Biochemist: The target is the plasmid stabilization system protein ParE, from Pseudomonadota: MELRIHPAAEHELDEALNWCKAHYGQRASTRLRLQFERAGELLMTHPELGSPAPTQARQLPLRRYPFTLIYRIDGAVIHVLAVMHQRRKPGYWDERK

The starting nanobody, numbered sequentially, is: EVQLVESGGGLVQAGGSLRLSCAASGSIDRILSQRWYRQAPGKQRELVASINEDGNTKYVDSVKGRFTISRDNAENTLYLQMNSLKPEDTAVYYCWDLRRPDELAMYWGQGTQVTVSS

This is the structural model for those sequences.
């Protein structure tokens, strides 16, 4: 089982980490990164854990942060398509493959 | 593509030692984080030890002083030295990588069984 992060989702993660650092400090940003990593571990063990999302995707909220992982299951690979801030419109990741 | 293969597990008496290895096939490009997890029968998979890109290590309290995580970048291999083993260390041990061969990716190994008899 592997999990791959789309380059656009990696960019969104970096933006989220920078925003978190700027508003809440380095300690909070480090915790957000750990939450992302642990969510990835969890999905690789339990791919169906997230709930349905538009465009045949699934979503898993990051606990205590305003971000949601958007992903698709493709056989033995999980593709993380977005690290979505809660204020974004669902489905904006549609062209990401 | 990266595949992780754990080895070095087995049956050992309490107080004994084992060295686990996790060999990665593929590029040894940027490794961001590597970890050992374990899962005992009927329990959730738990973190045991981690090593980050800078070489900084962390351990769960129950293994501090007994277990040592390390890596050999030339051999693309992660290690877990387990000393003073206890029956409660009995579990399947998994390696986990966060790295960037072409894109950022996470990988699980298949696991290696460690059994510590009293």
């Amino acid at each position: 089982m592997e999990l791959r992060i789309h380059p656009a989702a990696e960019h969104e993660l970096d933006e989220a980490l920078n925003w978190c650092k700027a508003h809440y400090g380095q300690r909070a940003s480090t915790r957000l990164r750990l939450q992302f990593e642990r969510a990835g571990e969890l999905l690789m063990t339990h791919p169906e854990l997230g709930s349905p999302a538009p465009t045949q995707a699934r979503q898993l909220p990051l606990r205590r942060y305003p971000f949601t992982l958007i992903y698709r299951i493709d056989g033995a690979v999980i593709h993380v398509l977005a690290v979505m801030h809660q204020r974004r419109k669902p489905g904006y990741w549609d062209e990401r493959k | 593509e990266v595949q992780l293969v754990e080895s070095g597990g087995g049956l050992v008496q309490a107080g004994g030692s084992l060295r686990l290895s996790c060999a990665a096939s593929g590029s040894i490009d940027r490794i961001l984080s590597q970890r050992w997890y374990r899962q005992a029968p009927g329990k959730q998979r738990e973190l045991v030890a981690s090593i980050n890109e800078d070489g900084n290590t962390k351990y769960v309290d129950s293994v501090k002083g007994r277990f040592t995580i390390s890596r050999d970048n030339a051999e693309n291999t992660l290690y877990l030295q387990m000393n003073s083993l206890k029956p409660e260390d009995t579990a399947v041990y998994y390696c986990w990588d966060l790295r960037r061969p072409d894109e950022l990716a996470m990988y699980w190994g298949q696991g290696t069984q460690v059994t510590v008899s009293s």

Structural biologist: Every structure and binding outcome here is a computed prediction, with no assay behind it.

Biochemist: The first candidate has binder substitutions Arg35Glu in CDR1 and Leu98Pro in CDR3. Is that bad news for binding?

Structural biologist: The starting design has no reliable placement on ParE, so neither original residue has known partners. And yes, predicted binding suffers. The candidate's placement is also uncertain, leaving no contacts to explain why.

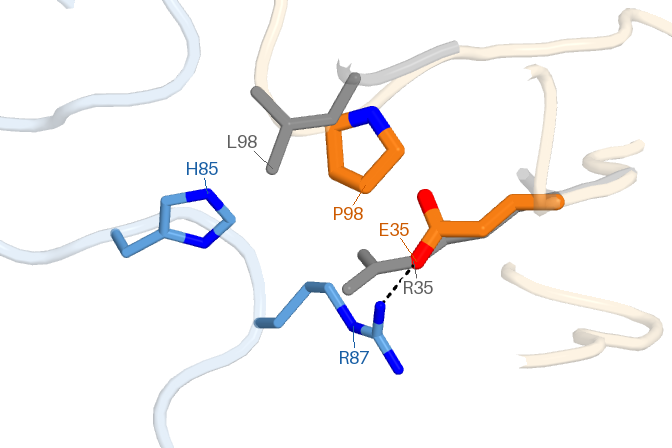
Arg35Glu and Leu98Pro overlaid near target His85 and Arg87, with old side chains gray, new ones orange and target residues blue. Only one of the repeated predictions is pictured each time, with dashes for its possible hydrogen bonds; the text goes by what most predictions agree on, which may be fewer bonds.

Biochemist: Imagine only Arg35Asp and, in CDR3, Arg100Tyr, again without known partners. How does affinity compare?

Structural biologist: Predicted affinity is lower. Two positive charges disappear, but without a dependable pose I can't tie the loss to either.

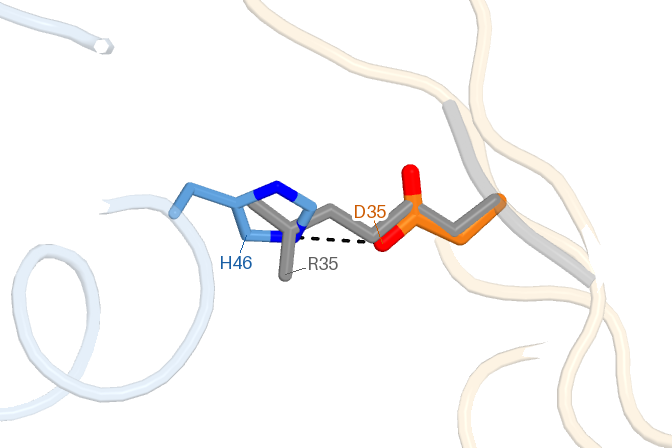
Arg35Asp overlaid near target His46.

Biochemist: If we swap in Arg100Asn and Leu104Trp, both in the unplaced CDR3, does the hold change?

Structural biologist: It weakens in the prediction, and the binding site remains unresolved.

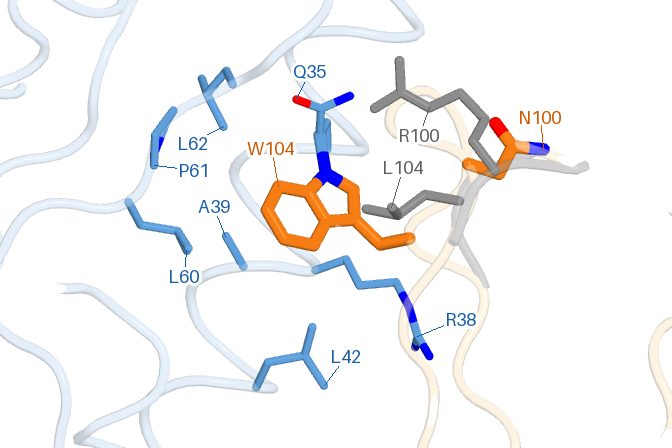
Arg100Asn and Leu104Trp overlaid near target residues including Gln35, Arg38 and Leu60.

Biochemist: Do Arg35His and CDR3's Ala105Asp, also lacking known partners, spell trouble?

Structural biologist: Yes, modelled binding drops, with no trustworthy interface to interpret.

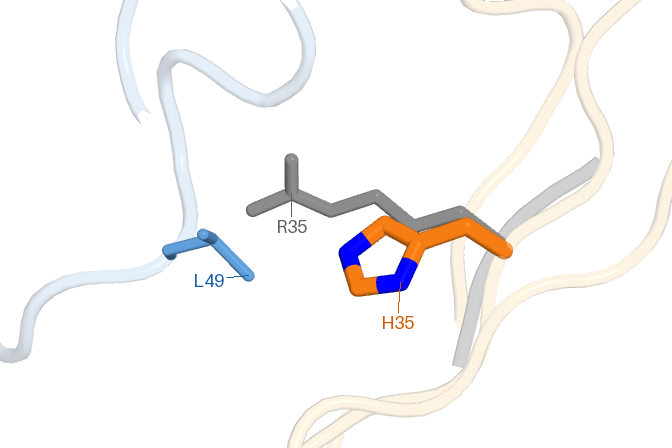
Arg35His overlaid near target Leu49.

Biochemist: Picture Leu104Asn alone, at that same unplaced position. Where does affinity land?

Structural biologist: Below the incumbent's, by prediction. The pose stays doubtful, but this isolated substitution suggests leucine's hydrophobic side chain is useful.

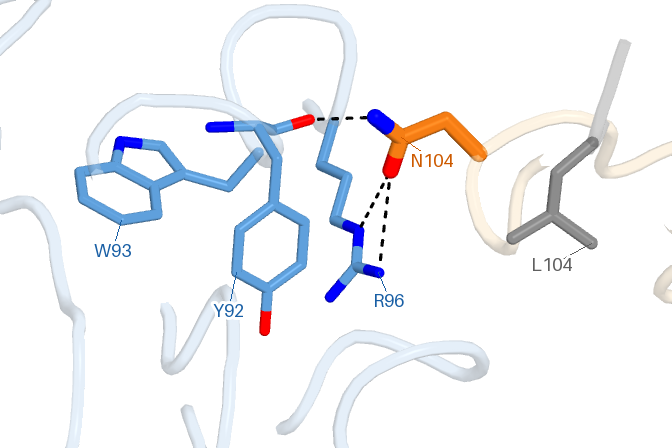
Leu104Asn overlaid near target Tyr92, Trp93 and Arg96.

Biochemist: With Leu98Val and Ala105Met, neither position having established contacts, is the grip any different?

Structural biologist: It's predicted to loosen. Both positions stay nonpolar, and no credible pose emerges to explain the decline.

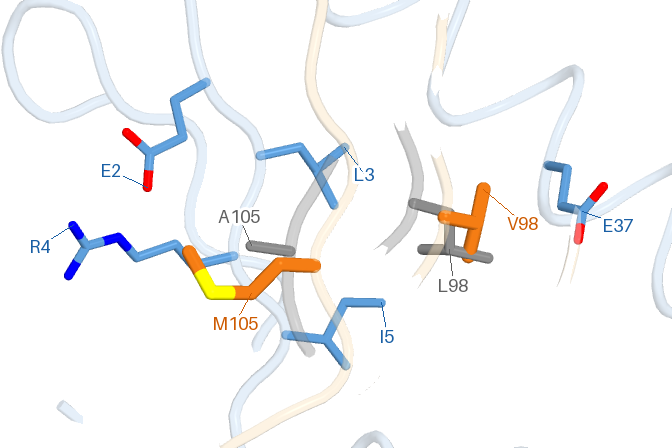
Leu98Val and Ala105Met near target Glu2 through Ile5 and Glu37.

Biochemist: What about Ser33Val in CDR1 with Glu103Asn in CDR3, whose partners are likewise unknown? Bad news?

Structural biologist: Yes, computed binding falls, and the placement is too uncertain to say why. The starting design remains the incumbent.

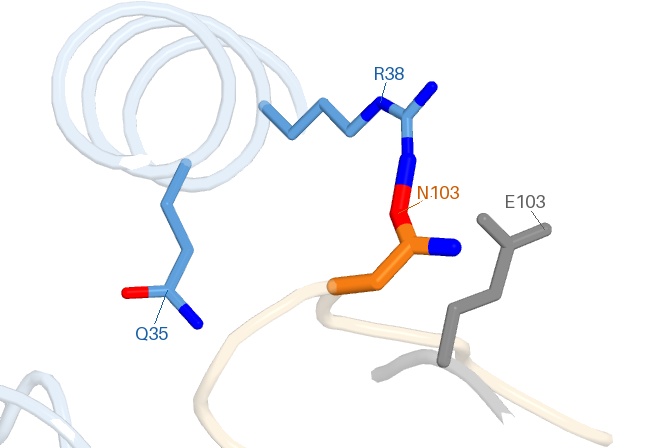
Glu103Asn overlaid near target Gln35 and Arg38.

Biochemist: Suppose the only differences are Asp102Glu and Glu103Ile, CDR3 neighbors without assigned contacts. How does affinity compare?

Structural biologist: Predicted affinity is higher, and a credible pose appears. Ile103 rests against target Arg4 and Pro7, while Glu102 makes no consistent contact. Isoleucine plausibly suits the proline ring and the hydrocarbon stretch of arginine, though neither substitution is isolated. Both carry forward in the new incumbent.

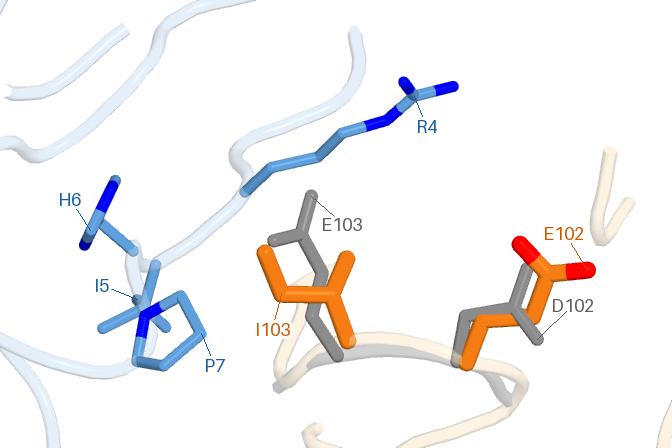
Asp102Glu and Glu103Ile beside target Arg4, Ile5, His6 and Pro7.

Biochemist: Binder Leu98 now lies against target Glu37. Does swapping in Leu98Phe change the hold?

Structural biologist: Yes, the predicted hold is much stronger. Phe98 keeps the Glu37 contact and also reaches target Ile5 and Phe36. The larger ring probably fills a hydrophobic space between the target's strand and helix that leucine leaves open. This becomes the incumbent.

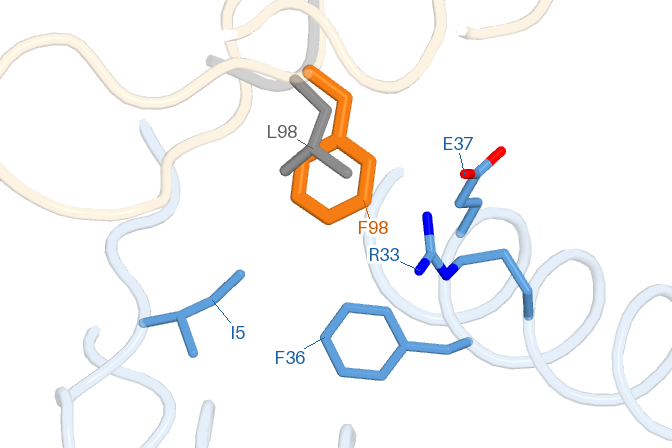
Leu98Phe among target Ile5, Arg33, Phe36 and Glu37.

Biochemist: Binder Ser33 hydrogen-bonds to target Glu37. Leu104 pairs its backbone with target Ile5 and nestles against Ile5 and Glu10. Are Ser33Ile and Leu104Ser bad news?

Structural biologist: Yes, predicted binding suffers badly, and the pose becomes unreliable. Isoleucine has no hydroxyl for Glu37, and serine offers little nonpolar surface for Ile5. Either loss could be responsible.

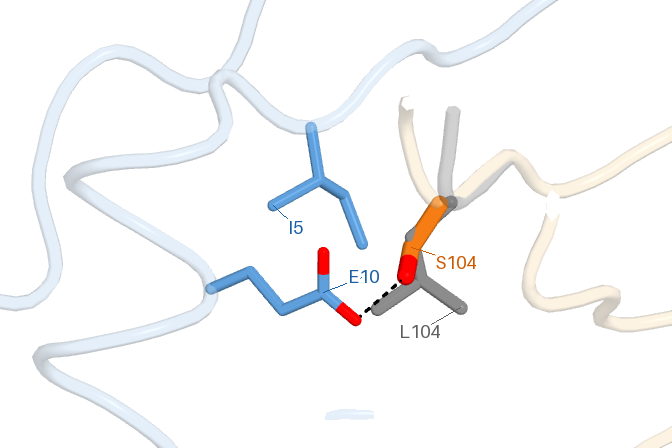
Leu104Ser beside target Ile5 and Glu10.

Biochemist: Imagine Ser33Arg with Arg100Tyr, replacing that Glu37 hydrogen bond donor and an arginine salt-bridged to target Glu10. What happens to affinity?

Structural biologist: It's predicted to be far lower, with no dependable placement. Tyrosine cannot supply the positive charge for Glu10. Arginine might seem suited to Glu37, but could be too long here or repelled by target Arg33.

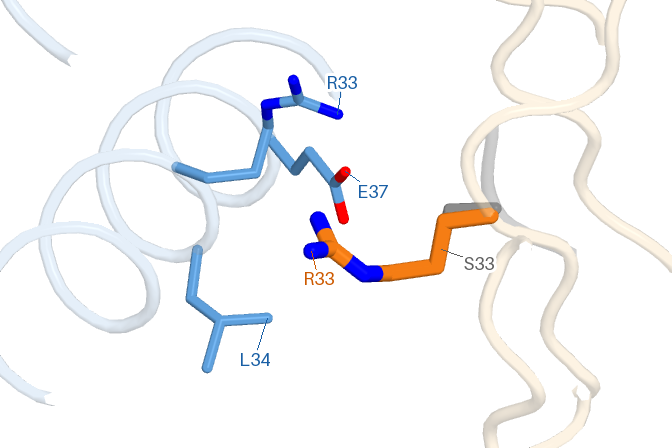
Ser33Arg overlaid near target Arg33, Leu34 and Glu37.

Biochemist: CDR1's Leu32 only grazes target Arg33, while Arg100 has its Glu10 salt bridge. Do Leu32Ser and Arg100Trp alter the grip?

Structural biologist: Yes, the modelled grip weakens sharply, and the pose is again doubtful. I suspect the missing charge pair, although the smaller side chain at binder position 32 may contribute.

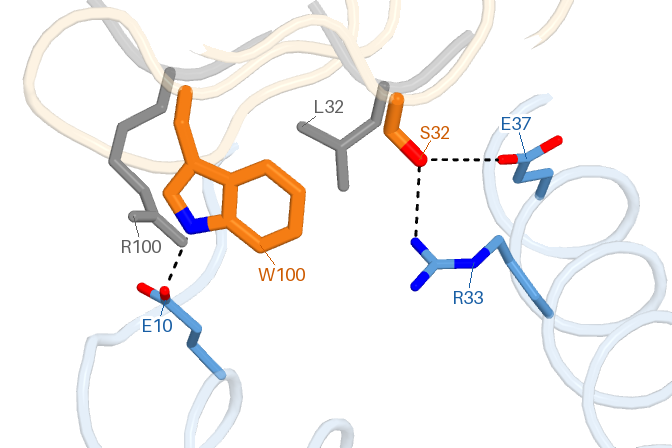
Leu32Ser and Arg100Trp near target Glu10, Arg33 and Glu37.

Biochemist: Take Arg100Gln and Leu104Val, where the incumbent bridges to Glu10 and contacts Ile5 and Glu10. Does binding suffer?

Structural biologist: Severely, in the prediction, although the pose survives. Val104 keeps the backbone bond and both packing partners, but Gln100 merely brushes Glu10, and binder Ile103 loses target Arg4. Neutral glutamine apparently can't replace the salt bridge, though the shorter valine may also shift the loop.

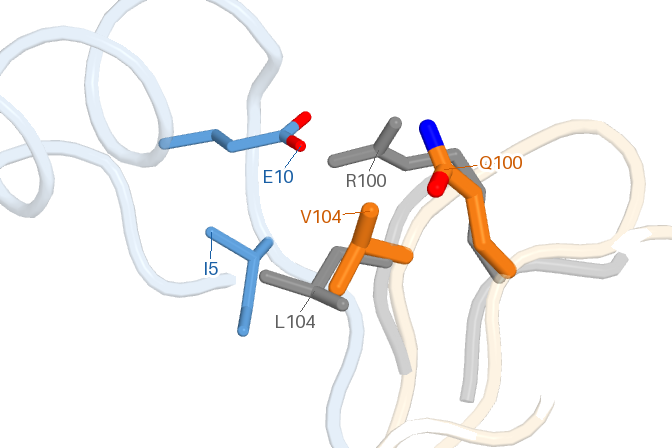
Arg100Gln and Leu104Val beside target Ile5 and Glu10.

Biochemist: CDR3's Trp96 lies across target Glu37 and Glu41, and Leu104 sits at Ile5 and Glu10. Picture Trp96Phe with Leu104Phe. How does affinity compare?

Structural biologist: Computed affinity is far lower, and no reliable pose remains. Staying hydrophobic seems insufficient. Phe96 may cover less of the helix, or Phe104 may crowd its site.

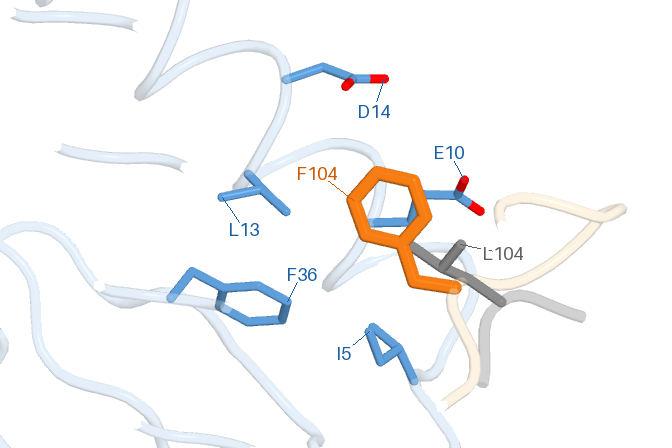
Leu104Phe near target Ile5, Glu10, Leu13, Asp14 and Phe36.

Biochemist: Gln34 in CDR1 has no lasting target contact. If we swap in Gln34Met, is the hold different?

Structural biologist: Yes, it's predicted to weaken. Met34 has no lasting contact either, so the interface doesn't explain this. An effect on the nanobody's own structure is possible.

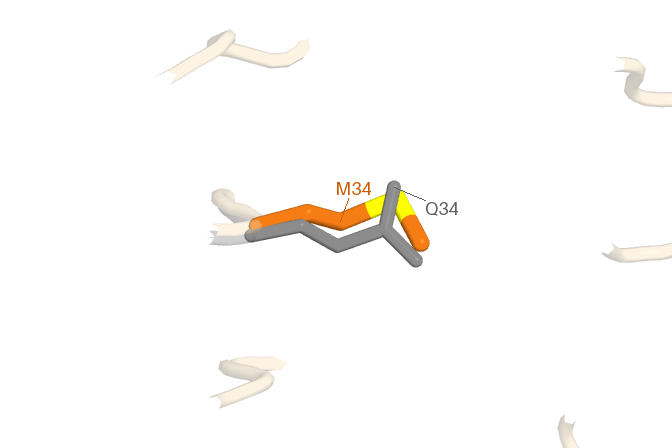
Gln34Met, with no target residue close enough to draw.

Biochemist: Trp96 covers Glu37 and Glu41, and CDR3's Tyr107 leans on target Glu2. Are Trp96Glu and Tyr107Lys bad news?

Structural biologist: Yes, predicted binding falls steeply, and the placement becomes uncertain. Glu96 would face two acidic residues, inviting repulsion. Lys107 could in principle pair with Glu2, but gives up a ring's broad surface. Their effects can't be separated.

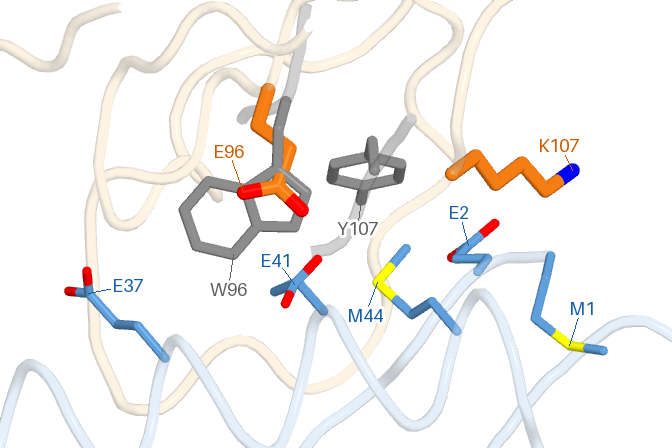
Trp96Glu and Tyr107Lys overlaid near target Met1, Glu2, Glu37, Glu41 and Met44.

Biochemist: Imagine only Ser33Thr and Arg100Lys, at the hydrogen bond to Glu37 and the salt bridge to Glu10. Where does affinity land?

Structural biologist: Above the incumbent's, by prediction. Thr33 keeps the hydrogen bond and adds packing against Glu37, while Lys100 keeps the salt bridge and also lies along Glu10. Binder Leu32 gains a backbone hydrogen bond to target Arg33. Preserving hydroxyl and charge while improving the fit probably helps, though neither substitution earns sole credit. Both are kept.

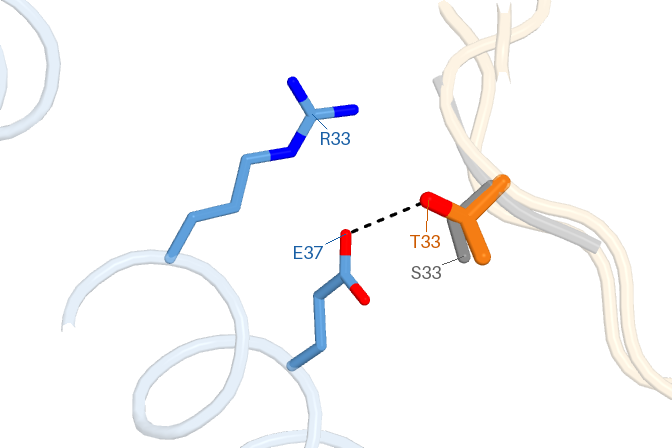
Ser33Thr beside target Arg33 and Glu37.

Biochemist: Which design comes out best overall?

Structural biologist: That last candidate, carrying Ser33Thr, Leu98Phe, Arg100Lys, Asp102Glu and Glu103Ile. It has a confidently modelled interface and far better predicted binding than the start: EVQLVESGGGLVQAGGSLRLSCAASGSIDRILTQRWYRQAPGKQRELVASINEDGNTKYVDSVKGRFTISRDNAENTLYLQMNSLKPEDTAVYYCWDFRKPEILAMYWGQGTQVTVSS

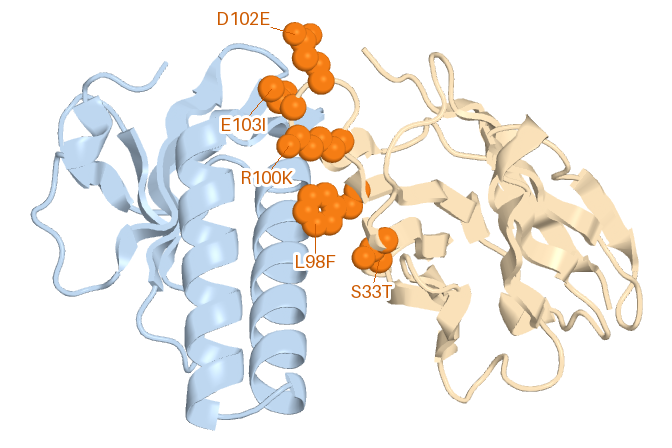
The final complex, with the target pale blue, the binder pale orange and side chains differing from the start as orange spheres.

Biochemist: So what does this target want from a binder?

Structural biologist: The predictions favor a CDR3 running alongside ParE's N-terminal strand, with backbone hydrogen bonds from binder Leu104 to target Ile5 and from binder Met106 to target Leu3. Nonpolar side chains flank that pairing: Ile103 and Ala105 against target Arg4, and Met106 against target Leu3, Phe36, Gly40 and Met44. The clearest single gain is an aromatic ring at binder position 98, reaching target Ile5 and Phe36.

They also favor a positive charge at binder position 100 for target Glu10, and a small hydroxyl side chain at binder position 33 for target Glu37, which also forms a salt bridge with binder Arg35. Binder Trp96 and the framework's Tyr37 and Trp108 cover the helix around target Glu41, while binder Tyr107 meets target Glu2.

Candidates fare worse in prediction when they remove the charge at binder position 100 or the hydroxyl at 33, or replace Arg35, Trp96, Leu104 or Gln34. Most of that evidence comes from paired substitutions, so these are tendencies to avoid, with individual blame often uncertain.